Researcher: The site on SdhE, an FAD assembly factor from Alphaproteobacteria, mixes positively charged side chains with aromatic rings, across helices and a loop. How does an antibody Fv satisfy both kinds of chemistry? Numbering is sequential along each chain, and residues not marked heavy or light are the target's.

The target is: MTSEKLSNRARRLIYQASYTGMKETDLLLGHFAKVHLPDLNDNELDDFEALLKVGDPIIYAWVMEKEPVPMHYNTRVFQLIKKFKKI

The starting Fv is: VH: EVQLVESGGGVVQPGGSLRLSCVASGFTFSDYDMNWVRQAPGKGLEWVAFVMGGRNNKYYAESVRGRFTISRDDSKNTVFLQMDSLRPEDTAIYYCAKGPNPYDDDGELGSFEHWGQGTLVTVSS VL: QSALTQPASVSGSPGQSITISCTGTTSDIGFYDFISWYQQHPGKAPKAIIFDVDERPSGISNRFSGSKFGNTASLTISGLQAEDEADYYCAALAENSEWLFGGGTKVTVL

The two are predicted to dock like this:
């Protein structure tokens, strides 16, 4: 694997994901970001960043399937997050 | 030039309260995460609290959770630390520290970039 | 009580290199790569010298370098100079989103 060094953008998004506002969401998104963001392309990073801007209570409701995710946010990255959450 | 000026320190008895202020200049304050870090006399650094730029999310060290409240007023370029139920172990110099801009790809992430000179809080009988 | 362990002191002669270690658990220092180092001269506020494990802020000499292996971060000061005599602290973002500092290392230039 070639990405020993993170891009500045990926580092920024991992930092944001660790501070999303709720402890459960911080752990989920921070862990996901640490594992997956090094391998995402710019479009996928755009999709992740858009999710972070939505806010924790809403993201949590979508990931836990308490509310349906809107089509605009139902991206490959969102599906990876849902898969990452499953035990 | 980035400047951070803390104020509001003093001597209080255990169980008392103080409110610290930190006035910032030289950067777009609302974009940046802001922190309080303390240093007990002769001891090391301890992170206390953080308030996020933009979203205003707040995080606390376990040692102060429930007793301290961080807040910010972006119109006055000021971050506050309300300290209640003070204990002798809260005695320290309290530094205000500028965190990163989480919206800037070129920013220096994960660091306490600039520090004020600190304000002394003494909690004693 | 510091969650990250640093040696209490390290000394070296002018021109030599020294290394300061910073060790914790996986959840405290091994989870994220947000690890930074701070220099503090007596009576002064701390100053950032390394962020993100191995990056230097603008204006910091390339004599300062950082690294991480497992749960141990290291600060190396090469070409040791008298002005490097100070206290040095590591910091890491823990898994629970709290910042942790090391206990500090006093560097003495002999």

Modeller: Every structure and binding outcome here is computed rather than measured. Each trial is compared with the reference, the best design so far.

Researcher: The first trial changes light phenylalanine 34 to leucine. This CDR-L1 ring lies against Ile14 and Tyr15. Tell me whether predicted binding is better or worse.

Modeller: Far worse. The complex cannot be placed with confidence, so new contacts are unknown. Leucine is hydrophobic too, which suggests the ring's size or flatness matters.

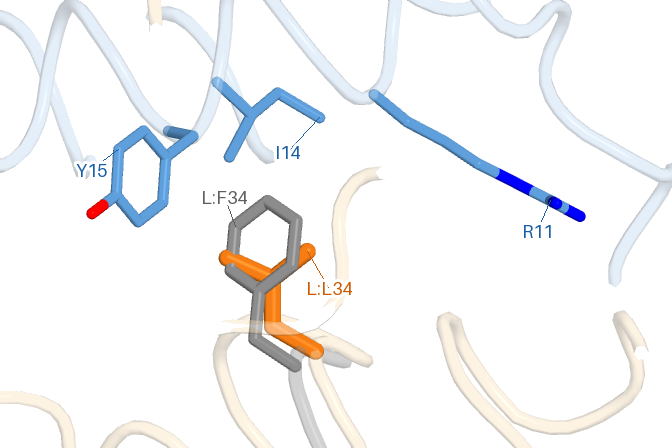
Light phenylalanine 34 to leucine near Arg11, Ile14 and Tyr15, with the old side chain gray, the new orange and target residues blue. The close-ups each come from a single predicted structure, whose polar contacts are dashed; the text follows the consensus of the predictions, so the two can differ.

Researcher: Next come heavy asparagine 57 to arginine and light aspartate 33 to leucine. The asparagine, in CDR-H2, bonds to Thr20's backbone and touches Gly21; the aspartate grazes Lys34. Is predicted binding gained or reduced?

Modeller: Reduced, again without a reliable pose. Arginine may fit the loop poorly, or leucine may forfeit attraction to Lys34.

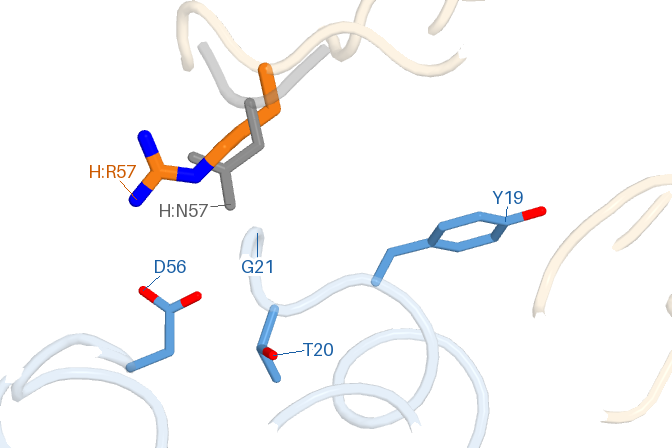
Heavy asparagine 57 to arginine, with Tyr19, Thr20, Gly21 and Asp56.

Researcher: Take heavy tyrosine 103 to aspartate with light glutamate 95 to valine. The CDR-H3 tyrosine brushes Arg12 and Gln16; the CDR-L3 glutamate touches and hydrogen-bonds to His31. Does this compromise modelled recognition?

Modeller: No, it improves, and both edits enter the reference. Heavy Asp103 bonds to Gln16, while light Val95 keeps nonpolar contact with His31. An acid plausibly suits this arginine-rich helix, but other contacts shift too, and neither edit is isolated.

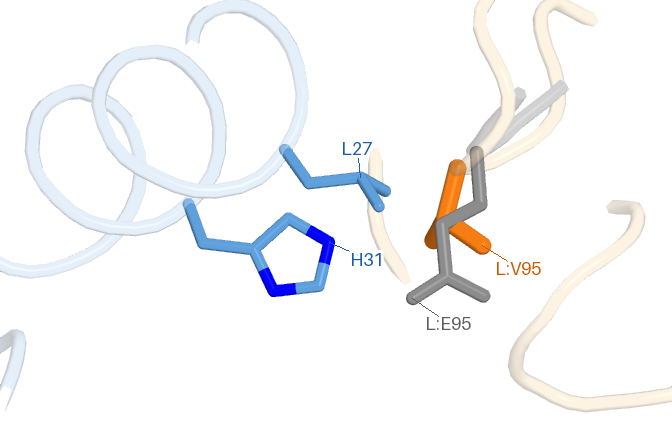
Light glutamate 95 to valine, with Leu27 and His31.

Researcher: Now light phenylalanine 34 to tyrosine and light serine 97 to lysine. The ring meets Arg11, Ile14 and Tyr15; the CDR-L3 serine bonds to Ser18's backbone and to Tyr19. Is the predicted binder stronger or weaker?

Modeller: Much weaker, with no trustworthy pose. Either the added hydroxyl or the long lysine could crowd a close fit.

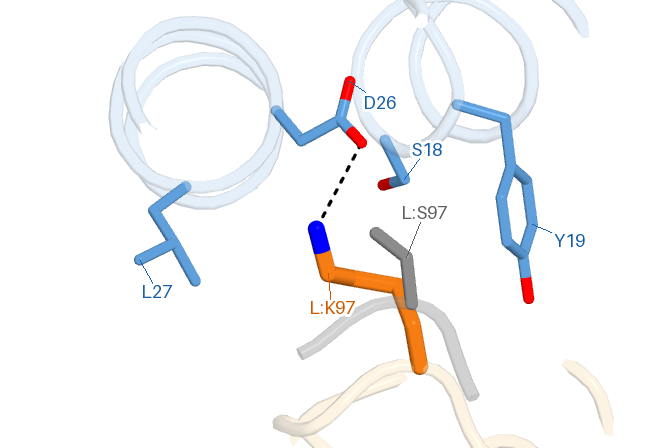
Light serine 97 to lysine, with Ser18, Tyr19, Asp26 and Leu27.

Researcher: Light leucine 93, in CDR-L3, rests against Tyr19. Would changing leucine 93 to methionine be expected to weaken binding or strengthen it?

Modeller: Strengthen it, most likely, and the edit is kept. Methionine touches both Tyr15 and Tyr19, and light Tyr32 now bonds to Ser18. A longer, flexible chain probably fills the space between the rings better.

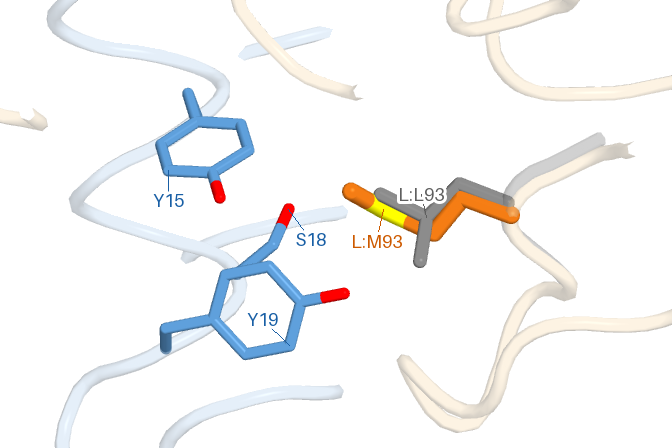
Light leucine 93 to methionine, with Tyr15, Ser18 and Tyr19.

Researcher: Consider heavy aspartate 106 to asparagine and light tryptophan 99 to arginine. The CDR-H3 aspartate hydrogen-bonds to Asn8, and the CDR-L3 tryptophan to Tyr19. Does the prediction come out better or worse?

Modeller: Better, and both join the reference. Heavy Asn106 retains the Asn8 bond, while light Arg99 bonds to Tyr15 as well as Tyr19. Arginine's reach and multiple donors may explain the gain, though the asparagine could contribute.

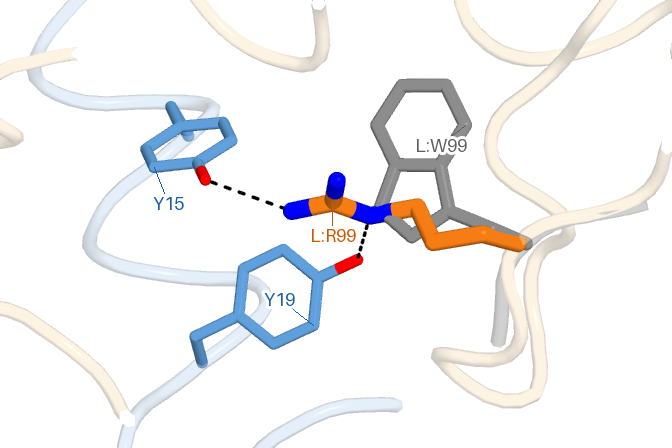
Light tryptophan 99 to arginine, with Tyr15 and Tyr19.

Researcher: Next are heavy tyrosine 59 to arginine and heavy glycine 107 to glutamine. The CDR-H2 tyrosine touches Tyr19 and bonds to Asp26 and Gly21's backbone; the CDR-H3 glycine's backbone bonds to Arg11. Is computed binding gained or reduced?

Modeller: Greatly reduced. Heavy Arg59 keeps only Tyr19, forming no salt bridge with Asp26, and heavy Gln107 has no lasting contact. The lost hydrogen bonds are a likely cost.

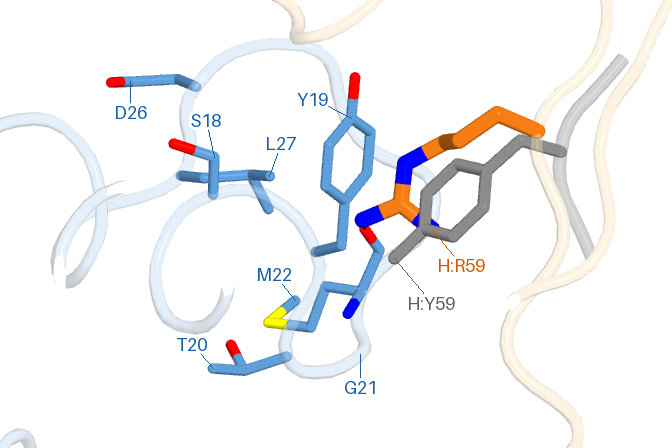
Heavy tyrosine 59 to arginine, with Tyr19, Gly21 and Asp26.

Researcher: Take light tyrosine 32 to serine and light glutamate 55 to glycine. The CDR-L1 tyrosine covers Ile14, Gly30 and Lys34, bonding to Ser18 and Gly30's backbone; the CDR-L2 glutamate pairs with Lys5. Is predicted recognition compromised?

Modeller: Yes, severely. Neither replacement holds the target, and neighbouring light Phe31 and light Asp33 lose their bonds to Lys34. Both new residues seem too short to reach.

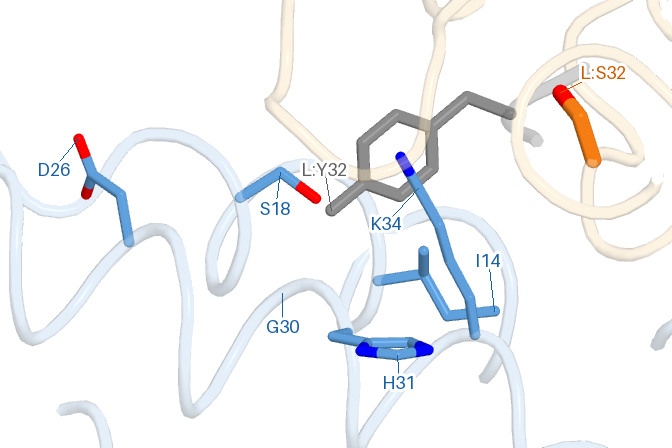
Light tyrosine 32 to serine, with Ile14, Ser18, Gly30 and Lys34.

Researcher: Heavy aspartate 104, in CDR-H3, only skims Arg12. Is the aspartate 104 to leucine variant a stronger or weaker binder in the model?

Modeller: Neither; it is about on par, and the reference stays. Leucine skims Arg12 too, though heavy Asn106 loses its Asn8 bond. This position seems too peripheral for its charge to matter much.

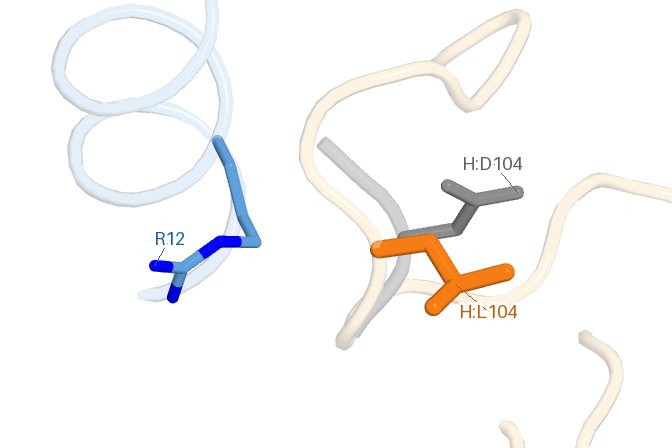
Heavy aspartate 104 to leucine, with Arg12.

Researcher: Now light phenylalanine 34 to isoleucine and light aspartate 52 to serine. The ring contacts Arg11, Ile14 and Tyr15; the CDR-L2 aspartate forms a salt bridge with Arg11. Would you expect weaker or stronger binding?

Modeller: Weaker, most likely. Light Ile34 hardly reaches Tyr15. Light Ser52 hydrogen-bonds to Arg11, and light Glu55 takes up a salt bridge there. Lost ring packing would fit the earlier leucine result, though the serine may share responsibility.

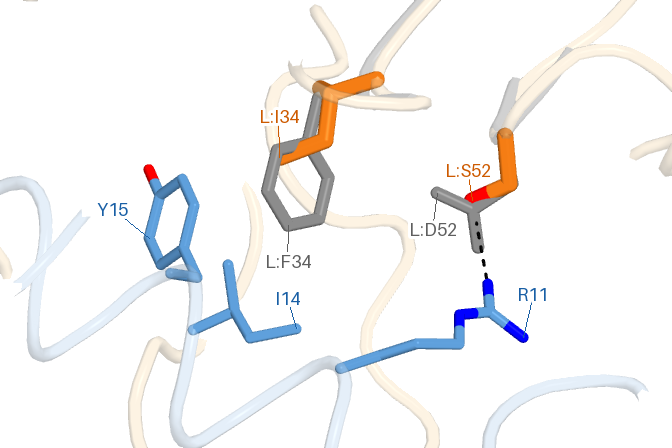
Light phenylalanine 34 to isoleucine and light aspartate 52 to serine, with Arg11, Ile14 and Tyr15.

Researcher: In CDR-H2, take heavy arginine 55 to leucine and heavy asparagine 57 to serine. The arginine grazes Gln16; the asparagine now bonds to Tyr19's backbone and touches Gly21. Tell me whether modelled binding is better or worse.

Modeller: Worse. Heavy Leu55 makes no stable contact, and heavy Ser57 just brushes Gly21. Asparagine's amide may have the geometry that the backbone bond requires.

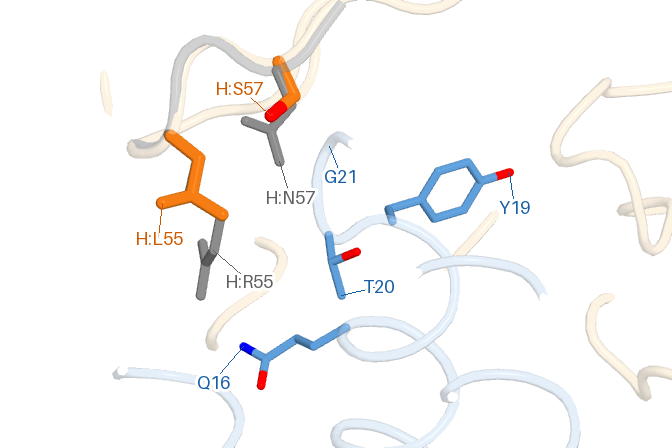
Heavy arginine 55 to leucine and heavy asparagine 57 to serine, with Gln16, Tyr19, Thr20 and Gly21.

Researcher: Then light tyrosine 32 to methionine and light aspartate 33 to leucine. The tyrosine spans Ile14, Ser18, Gly30 and Lys34; the aspartate now pairs with Lys34. Is predicted binding gained or reduced?

Modeller: Reduced. Light Met32 finds no steady partner, and light Leu33 touches Lys34 without the charge pairing. New CDR-L3 bonds to Ser18 and Lys34 apparently fail to compensate. Like serine, methionine cannot offer both a ring and a hydroxyl.

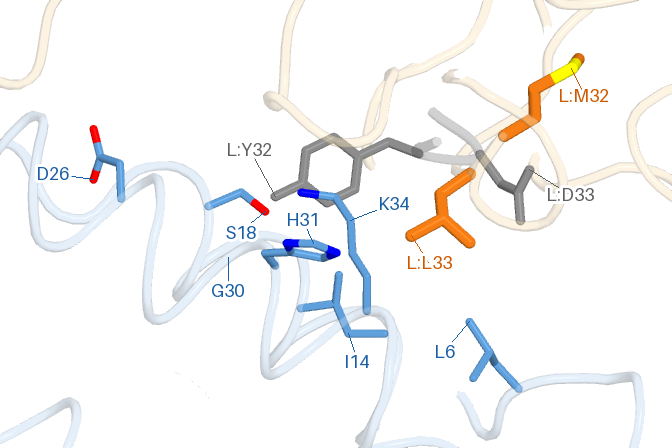
Light tyrosine 32 to methionine and light aspartate 33 to leucine, with Ile14, Ser18, Gly30 and Lys34.

Researcher: Light Met93 touches Tyr15 and Tyr19. Does methionine 93 to tyrosine compromise recognition in the model?

Modeller: Yes, badly. The ring keeps only Tyr19, while light Tyr32 loses its bond to Ser18 and light Ser97 its bond to Tyr19. A rigid ring probably disturbs a space that methionine can bend into.

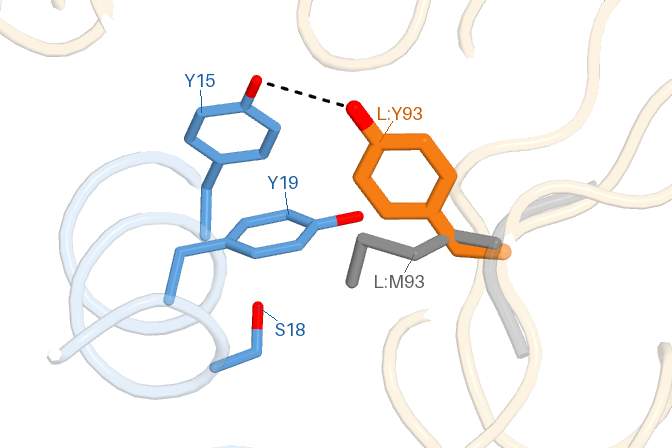
Light methionine 93 to tyrosine, with Tyr15, Ser18 and Tyr19.

Researcher: Consider heavy leucine 109 to valine and light serine 97 to tyrosine. The CDR-H3 leucine sits against Arg11, Arg12 and Tyr15; the serine touches Tyr19 and bonds to it through its own backbone. Is the predicted binder stronger or weaker?

Modeller: Far weaker. Heavy Val109 loses Arg12, while light Tyr97 preserves the serine's contacts. Shorter reach or added bulk could hurt, but the contacts hardly explain so large a drop.

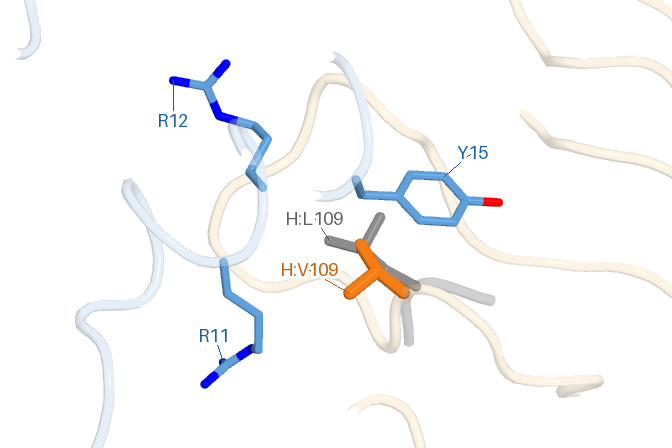
Heavy leucine 109 to valine, with Arg11, Arg12 and Tyr15.

Researcher: Now heavy glycine 107 to tryptophan and heavy leucine 109 to asparagine. The glycine's backbone bonds to Arg11; the leucine touches Arg11, Arg12 and Tyr15. Would expected binding be weaker or stronger?

Modeller: Much weaker, most likely. Heavy Trp107 spreads over Asn8, Arg11, Arg12 and Tyr15, but heavy Asn109 disengages and heavy Asp105 loses packing against Asn8 and Arg12. The indole may distort the loop, or leucine's nonpolar surface may be hard to replace.

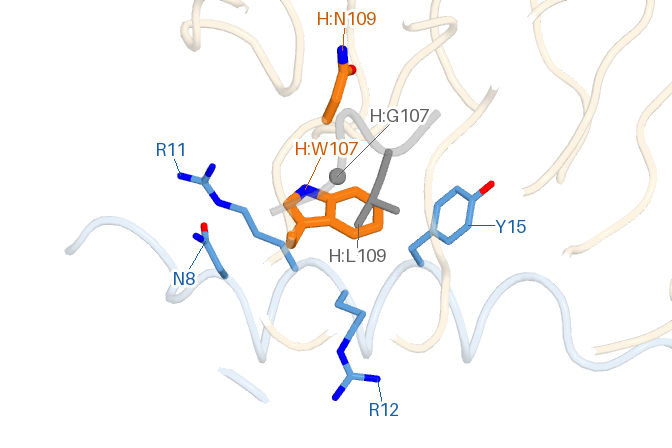
Heavy glycine 107 to tryptophan and heavy leucine 109 to asparagine, with Asn8, Arg11, Arg12 and Tyr15.

Researcher: Take heavy asparagine 57 to phenylalanine and heavy aspartate 103 to valine. The asparagine bonds to Tyr19's backbone and touches Gly21; the aspartate bonds to Gln16. Is the prediction better or worse?

Modeller: Far worse. Heavy Phe57 lies over Thr20 and Gly21, and heavy Val103 merely grazes Arg12 and Gln16. Neither side chain can hydrogen-bond, probably leaving polar target groups unsatisfied.

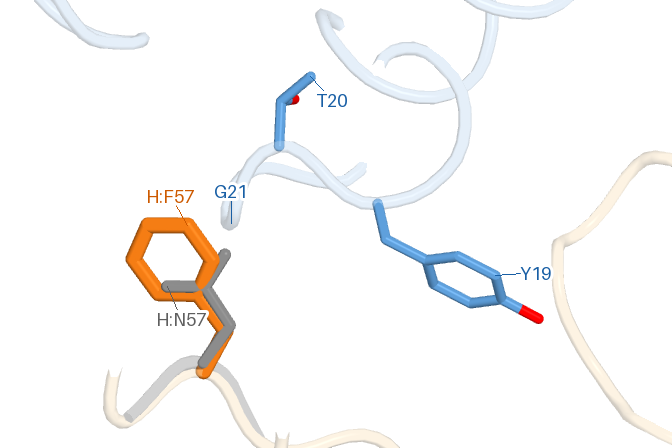
Heavy asparagine 57 to phenylalanine, with Tyr19, Thr20 and Gly21.

Researcher: Light Phe31, in CDR-L1, rests on His31 and Lys34, with its backbone bonded to Lys34. Is computed binding gained or reduced with phenylalanine 31 to leucine?

Modeller: Sharply reduced. Leucine keeps those contacts, although light Val95 loses His31. Aromatic packing against histidine may matter, but the contacts leave the size of the loss unexplained.

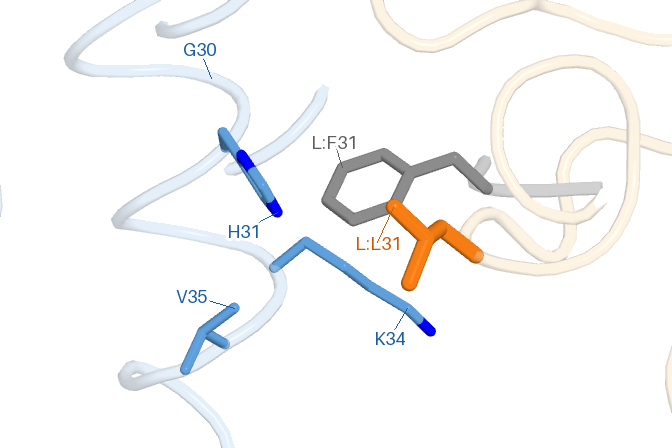
Light phenylalanine 31 to leucine, with Gly30, His31, Lys34 and Val35.

Researcher: Which design is best overall?

Modeller: The reference from the sixth trial, carrying heavy Asp103 and Asn106 with light Met93, Val95 and Arg99. It is predicted to bind far better than the start, with a confidently modelled interface.

Its sequence is: VH: EVQLVESGGGVVQPGGSLRLSCVASGFTFSDYDMNWVRQAPGKGLEWVAFVMGGRNNKYYAESVRGRFTISRDDSKNTVFLQMDSLRPEDTAIYYCAKGPNPDDDNGELGSFEHWGQGTLVTVSS VL: QSALTQPASVSGSPGQSITISCTGTTSDIGFYDFISWYQQHPGKAPKAIIFDVDERPSGISNRFSGSKFGNTASLTISGLQAEDEADYYCAAMAVNSERLFGGGTKVTVL

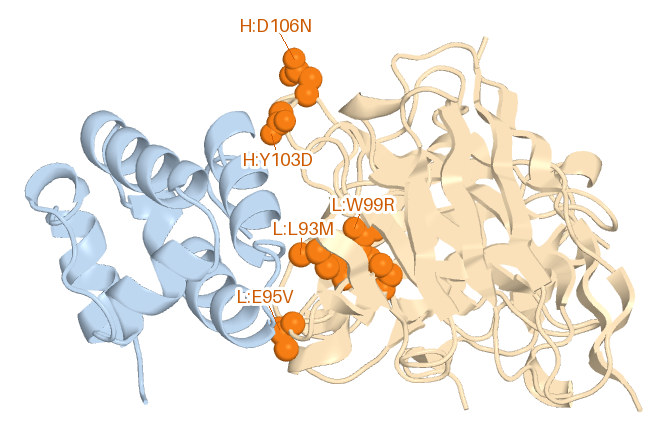
The whole final complex, with the target pale blue, the binder pale orange and side chains that differ from the start as orange spheres.

Researcher: What does this target want from a binder?

Modeller: The predictions favor surrounding Tyr15 and Tyr19 with flexible packing from light Met93 and hydrogen bonds from light Arg99. They favor aromatic rings in CDR-L1: light Phe31 against His31, light Tyr32 across Ser18 and Gly30, and light Phe34 against Ile14 and Tyr15.

On evidence from paired edits, they also favor heavy Asn57 and Tyr59 bonding to the target's loop, heavy Asp103 at Gln16, heavy Leu109 against the arginine-rich helix, and small residues at heavy 107 and light 97. Acids at heavy 105 and light 33, 52 and 55 meet the basic side chains, while heavy 104 appears tolerant. The changes to avoid are replacing the CDR-L1 rings with aliphatic side chains, putting a rigid ring at light 93, and giving up hydrogen bonds to the target's backbone.